Student: The target is a bacterial muconolactone isomerase domain-containing protein: MQLMIVGEHELGRWKEIREKVSRIFNQPPPGVRILHRYATLNGNLTFAIIEAEREEEVAKLMTELSAMSRYTVYPIYEVGEREQAEVVKEESFDSMHGPI

The starting nanobody, numbered sequentially along its chain, is: EVQLLESGGGLVQPGGSLRLSCAASGRLFSILPVGWFRQAPGKGREFVATISWDGSNTYYGDSVKGRFTISRDNSKNTAYLQMNSLRAEDTAVYYCAATRIYGPELRPEEDYNYWGQGTQVTVSS

This is the structural model for those sequences.
């Protein structure tokens, strides 16, 4: 499954923690792959796109991250891939940026 | 999508106990923080308790601390609220909620993404 992890950081907080956060993402839990990572120029938001085999390993990652800032997890899918193989019957995302 | 269904509400005497259950369906419940909220007639929704995904951290509203215990059993996709020493002011509709947000404290109702329909608890003398 693909997930979006959004970190919310108080102004100036990201530069204090970014090395610790990068170490966590450089050693992800088993079955978790880090596809992309971004930060806004002022560091108030960070984004990670990951692939995960097991939900429990995602929760371990989120618990570790949440010690430093507030993080939100979103199950995601690629827009424009209407017939993505093996669409798992999982929860839909009301708060996602829509599948259009 | 996580769907939540509360049960275990009812009528109870002051000083009595009830155990509320929150049965979940859908993926991810076992990794989401869970909270309980309540709404008395004519009042806003009040934070009652929250529990981390693995049960290791719990937090309680001041009005229920020491009397209520939140717990969860991820093998059954269920969370619980044990309510002891019930008082008339505990009369409310109780809501189970879950969130995708991970952070230090999840008290505001705005932090919660998934909600049950509620179960009525009435404490009458």
């Amino acid at each position: 499954m693909q997930l979006m992890i959004v970190g919310e950081h108080e102004l100036g907080r990201w530069k204090e923690i970014r090395e610790k956060v990068s170490r966590i993402f450089n050693q992800p839990p088993p079955g978790v792959r880090i596809l992309h990572r971004y930060a806004t120029l002022n560091g108030n938001l960070t984004f990670a796109i990951i692939e995960a085999e097991r939900e429990e390993e995602v929760a371990k990652l989120m618990t570790e991250l949440s010690a430093m800032s507030r993080y939100t997890v979103y199950p995601i899918y690629e827009v424009g891939e209407r017939e993505q193989a093996e669409v798992v019957k999982e929860e839909s995302f009301d708060s996602m940026h829509g599948p259009i | 999508e996580v769907q939540l269904l509360e049960s275990g509400g009812g009528l109870v005497q002051p000083g009595g106990s009830l155990r509320l259950s929150c049965a979940a369906s859908g993926r991810l419940f076992s990794i989401l923080p869970v909270g309980w909220f309540r709404q008395a007639p004519g009042k806003g929704r009040e934070f009652v308790a929250t529990i981390s995904w693995d049960g290791s951290n719990t937090y309680y509203g001041d009005s229920v601390k020491g009397r209520f215990t939140i717990s969860r059993d991820n093998s059954k996709n269920t969370a619980y609220l044990q309510m002891n020493s019930l008082r008339a002011e505990d009369t409310a509709v109780y809501y189970c909620a879950a969130t995708r947000i991970y952070g230090p404290e999840l008290r505001p109702e705005e932090d919660y993404n998934y909600w049950g329909q509620g179960t009525q608890v009435t404490v009458s003398s």

Tutor: Every structure and outcome here comes from a computer prediction, not from a laboratory measurement.

Student: What does P104K in the nanobody's CDR3 do?

Tutor: It is expected to enhance affinity. Neither proline nor lysine makes a steady target contact here, so the contacts don't explain it. This mutant becomes the working design.

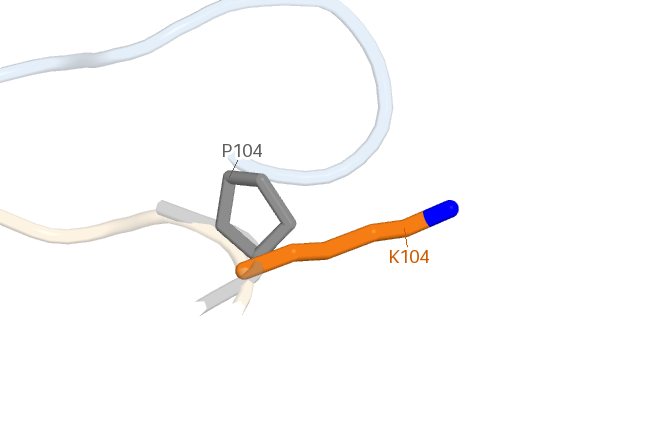
P104K, with no target residue close enough to draw; close-ups show old side chains in gray, new ones in orange and target residues in blue. Here and below, any dashes link polar atoms that lie close in one sampled model; the description keeps to bonds found in a majority of the models.

Student: How about L28I in CDR1 with R100K, Y102F and G103L in CDR3?

Tutor: Predicted affinity is much lower, and the model cannot place the mutant reliably. In the working design, L28 rests against the target's E55 and G103 grazes its S66. R100 and Y102 form backbone hydrogen bonds with V73 and Y71 on a target strand. Any of the four swaps could be responsible, and none is kept.

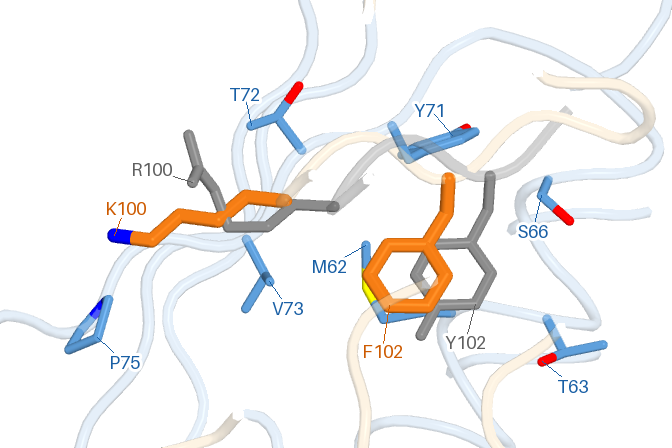
Y102F and R100K near target M62, Y71, V73 and P75.

Student: And R27Y alone, in CDR1?

Tutor: Predicted binding is essentially unchanged. Arginine forms a salt bridge with E55 on a target helix, while tyrosine lies against the target's M1 and P75. The nonpolar contact seems to compensate for the lost charge pair. The working design retains R27.

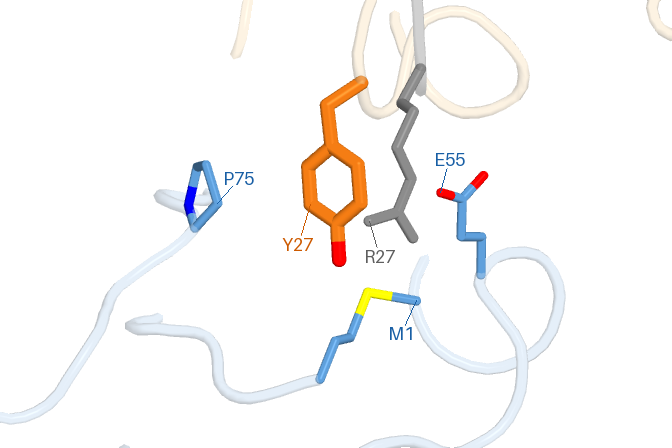
R27Y with target M1, E55 and P75.

Student: What if L28V, R100L, I101L and Y102V come together?

Tutor: That is a large predicted loss, with no dependable pose. Three consecutive swaps alter the stretch lying along the target strand, including I101, which sits against target R70 and T72. Backbone pairing may need suitable side chains to support it, though L28V could also contribute. The mutant is dropped.

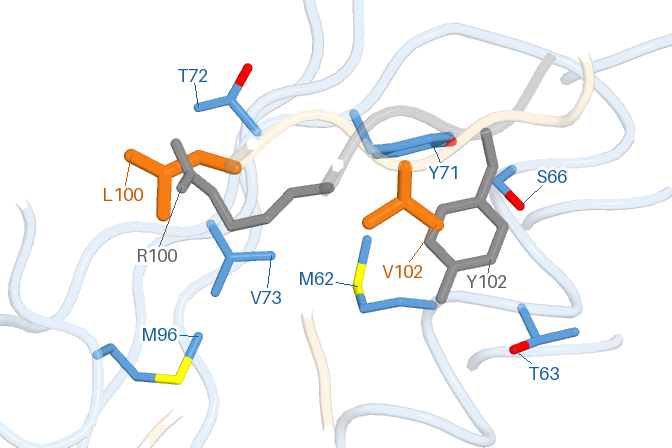
Y102V and R100L near target M62, Y71, T72 and V73.

Student: What about W53Y in CDR2 with D111T in CDR3?

Tutor: Predicted binding is reduced, so neither stays. Tyrosine still touches A59 on the target helix but lacks tryptophan's hydrogen bond to T63. Uncharged threonine only brushes target R70, where aspartate makes a salt bridge. The binder's L28 also loses contact with E55, so several losses are entangled.

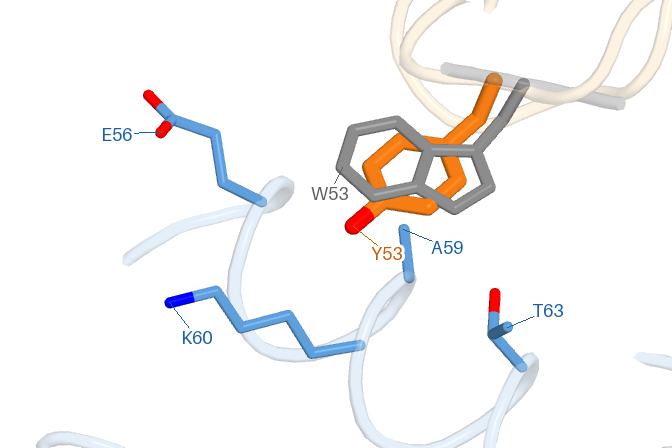
W53Y beside target E56, A59, K60 and T63.

Student: Suppose the swaps are R27Y, I31Y, W53E and Y102F.

Tutor: By the model, this mutant is far less likely to bind, and it is set aside. The pose shifts, the salt bridge to target E55 goes, and R100 leaves target Y74. Yet E53 preserves the A59 and T63 contacts, Y31 in CDR1 adds target E56, and F102 adds V73. More contacts need not mean a better fit.

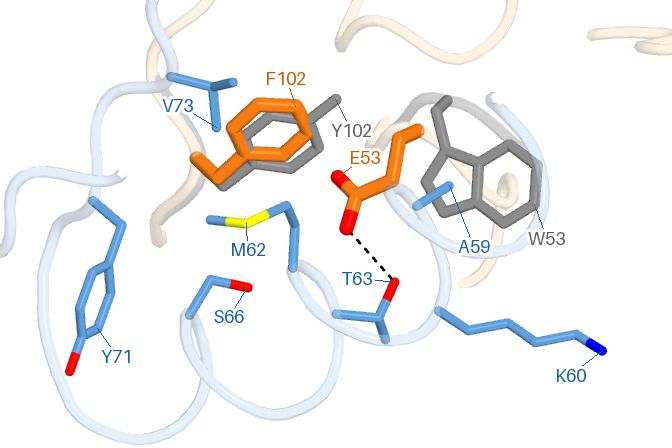
Y102F and W53E with target A59, M62, T63, Y71 and V73.

Student: How do L28T, S30F, I31L and R100T fare?

Tutor: They are expected to reduce affinity sharply, and no convincing complex emerges. The three original CDR1 residues all meet target E55, S30 only lightly, while R100 holds the strand at V73. Disturbing both patches may be too much. The working design stands.

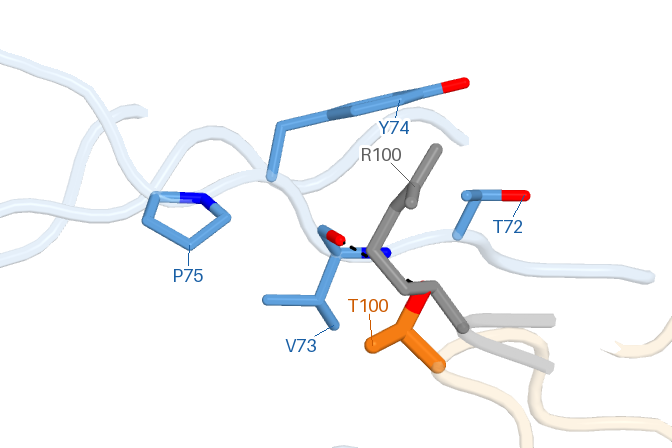
R100T near target T72, V73, Y74 and P75.

Student: What does R100F do by itself?

Tutor: Predicted affinity is lower. Arginine bonds to the backbone of target V73 through both its own backbone and its side chain, and packs against V73 and Y74. Phenylalanine, whose ring cannot donate such a bond, only skims Y71 through V73. Y102 picks up a V73 contact, apparently too little to compensate, so R100 stays.

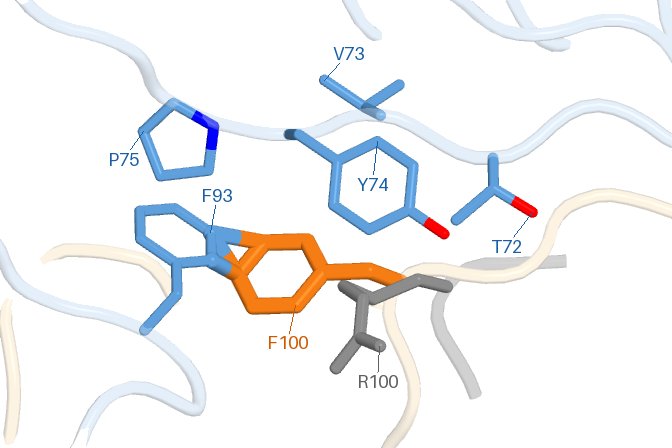
R100F with target T72, V73, Y74 and P75.

Student: And I31T?

Tutor: It gives a predicted loss and is discarded. Isoleucine covers E55 and A59 on the target helix, whereas the smaller, more polar threonine reaches only E55. The pose moves, and although Y102 gains V73, R100 loses its side-chain hold on V73 and Y74. Nonpolar bulk at 31 probably helps seat the whole binder.

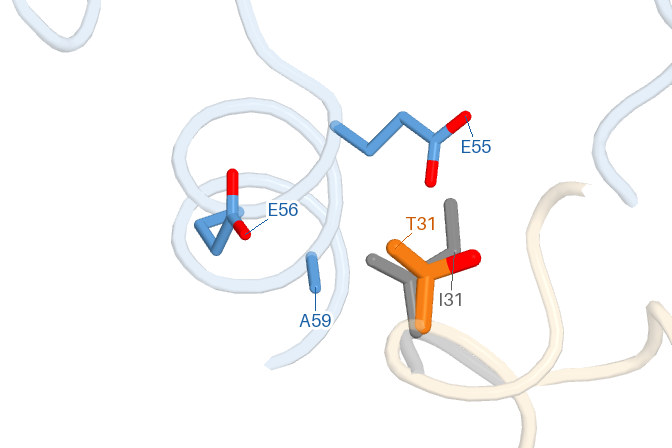
I31T with target E55, E56 and A59, the old binder laid onto the new pose.

Student: What happens with D111K?

Tutor: The mutant is less likely to bind, by the model. A salt bridge to target R70 gives way to two positive charges close together. Lost attraction and added repulsion are the likely causes, and D111 remains.

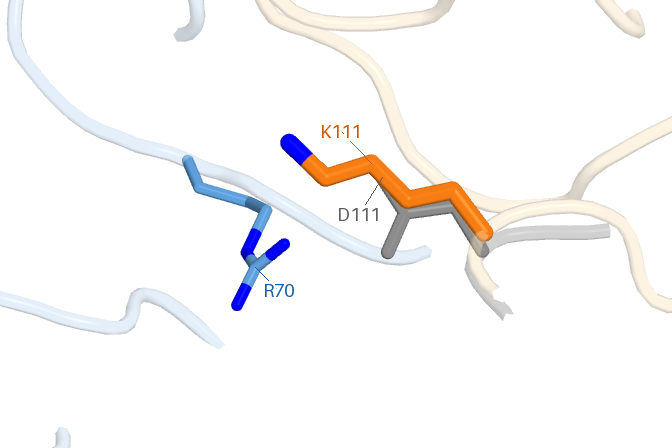
D111K beside target R70.

Student: How does R100K do alone?

Tutor: It is expected to reduce affinity. Lysine keeps the backbone pairing with target V73 and the contact with Y74, but loses the side-chain hydrogen bond and packing at V73. Positive charge alone seems insufficient, and arginine's broad, flat tip may matter. We keep arginine.

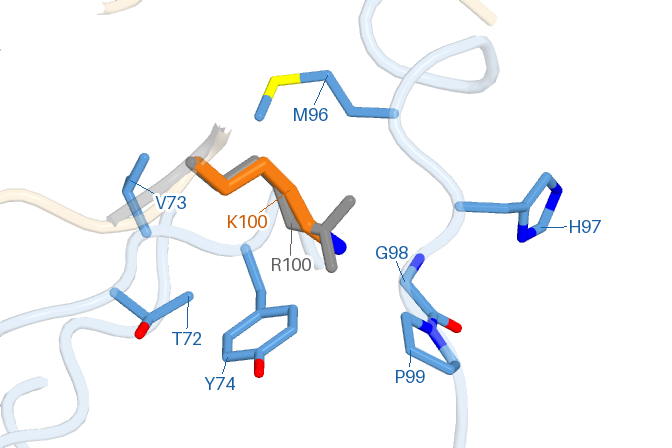
R100K near target T72, V73 and Y74, the old binder laid onto the new pose.

Student: What about G103I?

Tutor: Predicted binding is improved. Glycine hardly reaches target S66, while isoleucine packs against R70, whose long side chain offers nonpolar surface. R100 gains target P75 but gives up Y74 and its side-chain hydrogen bond to V73, and R27 loses its E55 salt bridge. The new packing seems to outweigh those losses, and this becomes the working design.

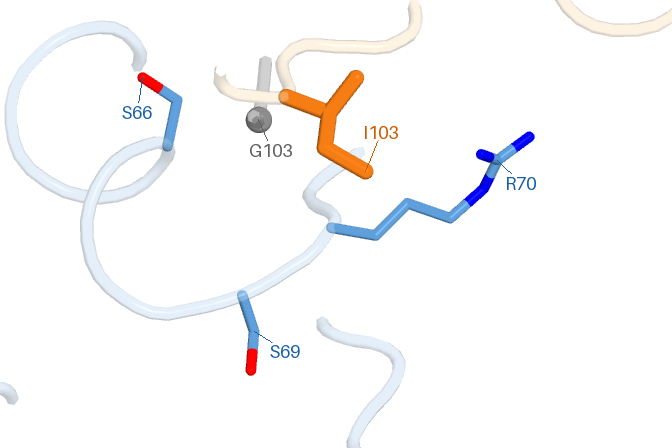
G103I with target S66, S69 and R70.

Student: What comes of L28Y, I31F, Y102M and D111E?

Tutor: A large predicted loss, without a trustworthy pose. In the working design, L28 touches target M1, E55 and P75, and I31 touches E55, V58 and A59. Rings might crowd those sites, but the mutant also removes the ring lying on target M62 and lengthens R70's partner. The cause is unresolved, and all four are dropped.

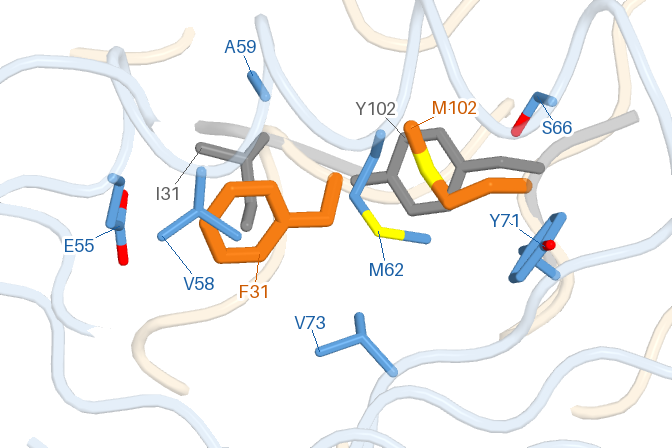
Y102M and I31F near target E55, V58, A59, M62 and V73.

Student: And just I31L with R100Q?

Tutor: Predicted affinity falls steeply, so neither is adopted. Leucine meets the same three helix residues as isoleucine. Glutamine loses target P75 but keeps the V73 contacts and even adds a hydrogen bond there. The contacts don't account for so large a drop, and either swap could be behind it.

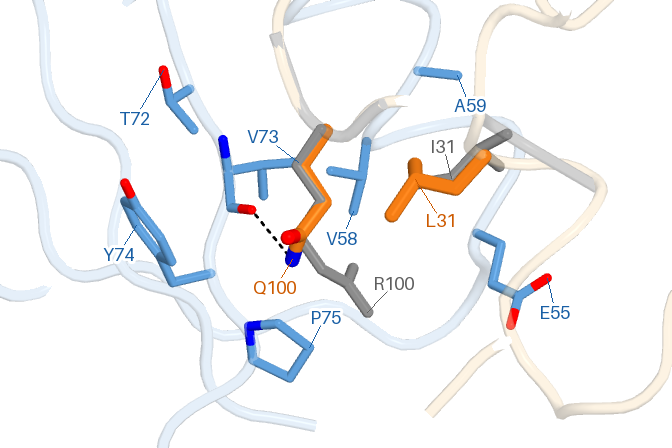
R100Q and I31L with target E55, V58, A59, V73 and P75.

Student: How does R27Y do when paired with Y102F?

Tutor: The pair gives a predicted gain and joins the working design. R27, by now only brushing target M1, becomes a ring resting on P75. F102 keeps tyrosine's packing on M62 and V73 and its backbone bond to Y71, suggesting the hydroxyl is dispensable. L28 also reaches target L3. R27Y was neutral alone, but in a different background, so the credit can't be assigned.

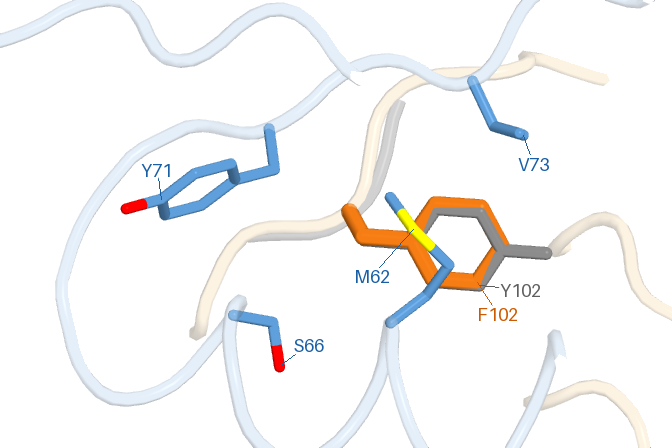
Y102F with target M62, S66, Y71 and V73.

Student: What about W53R and F102V?

Tutor: Predicted binding is greatly reduced, and the model finds no settled pose. W53 lies on target E56 and A59, and F102 on M62 and V73. Replacing both rings plausibly strips away broad packing surfaces, though their separate effects are unknown. Both rings stay.

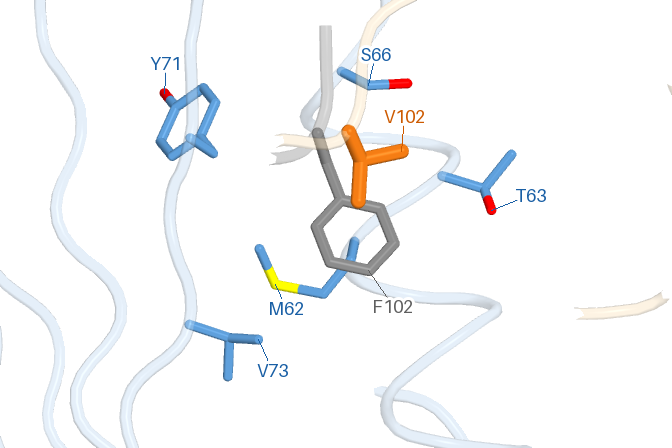
F102V near target M62, Y71 and V73, the mutant laid onto the working design's pose.

Student: And S30T, N57S, I101T and P108Y?

Tutor: Predicted affinity is higher, and all four are kept. T101 still packs against target R70, and its hydroxyl allows a new hydrogen bond to T72. T30 preserves the hydrogen bond that S30 now makes to E55, while F102 loses V73. Positions 57 in CDR2 and 108 in CDR3 have no steady target contact before or after. The T72 bond is a plausible contributor, but no mutant isolates it.

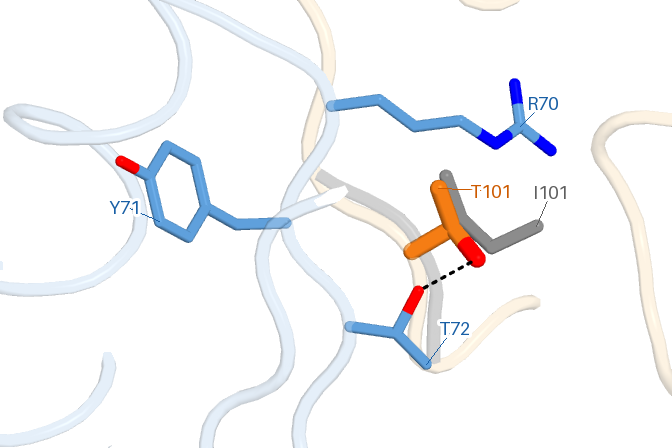
I101T with target R70, Y71 and T72.

Student: Which design is best overall?

Tutor: That one, with a confidently modelled interface and far higher predicted affinity than the start. It carries R27Y, S30T, N57S, I101T, Y102F, G103I, P104K and P108Y: EVQLLESGGGLVQPGGSLRLSCAASGYLFTILPVGWFRQAPGKGREFVATISWDGSSTYYGDSVKGRFTISRDNSKNTAYLQMNSLRAEDTAVYYCAATRTFIKELRYEEDYNYWGQGTQVTVSS

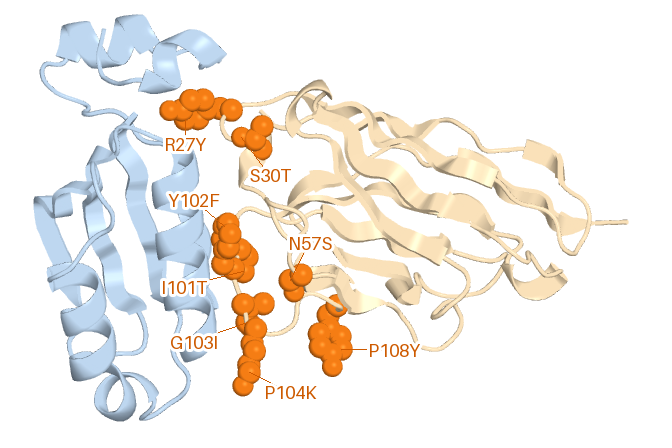
The final complex, target pale blue and binder pale orange, with side chains that differ from the start as orange spheres.

Student: So what does this target want from a binder?

Tutor: The predictions favor a CDR3 that pairs its backbone with the target strand at V73 and Y71, using arginine at 100 and an aromatic ring at 102 over target M62. Around target R70, they favor aspartate at 111 for charge and isoleucine at 103 for packing. The best design also has T101 bonding to target T72, and K104 making a backbone bond to S66.

On the target helix, they favor isoleucine at 31 against E55, V58 and A59, accompanied by L28, a small hydroxyl side chain at 30 and W53. Tyrosine at 27 suits target P75, and the salt bridge it replaces appears optional.

They disfavor a positive charge at 111, threonine at 31, and lysine or phenylalanine at 100. Every mutant that changes 31 or 100 alongside other positions is a large predicted loss, even when the swaps look conservative.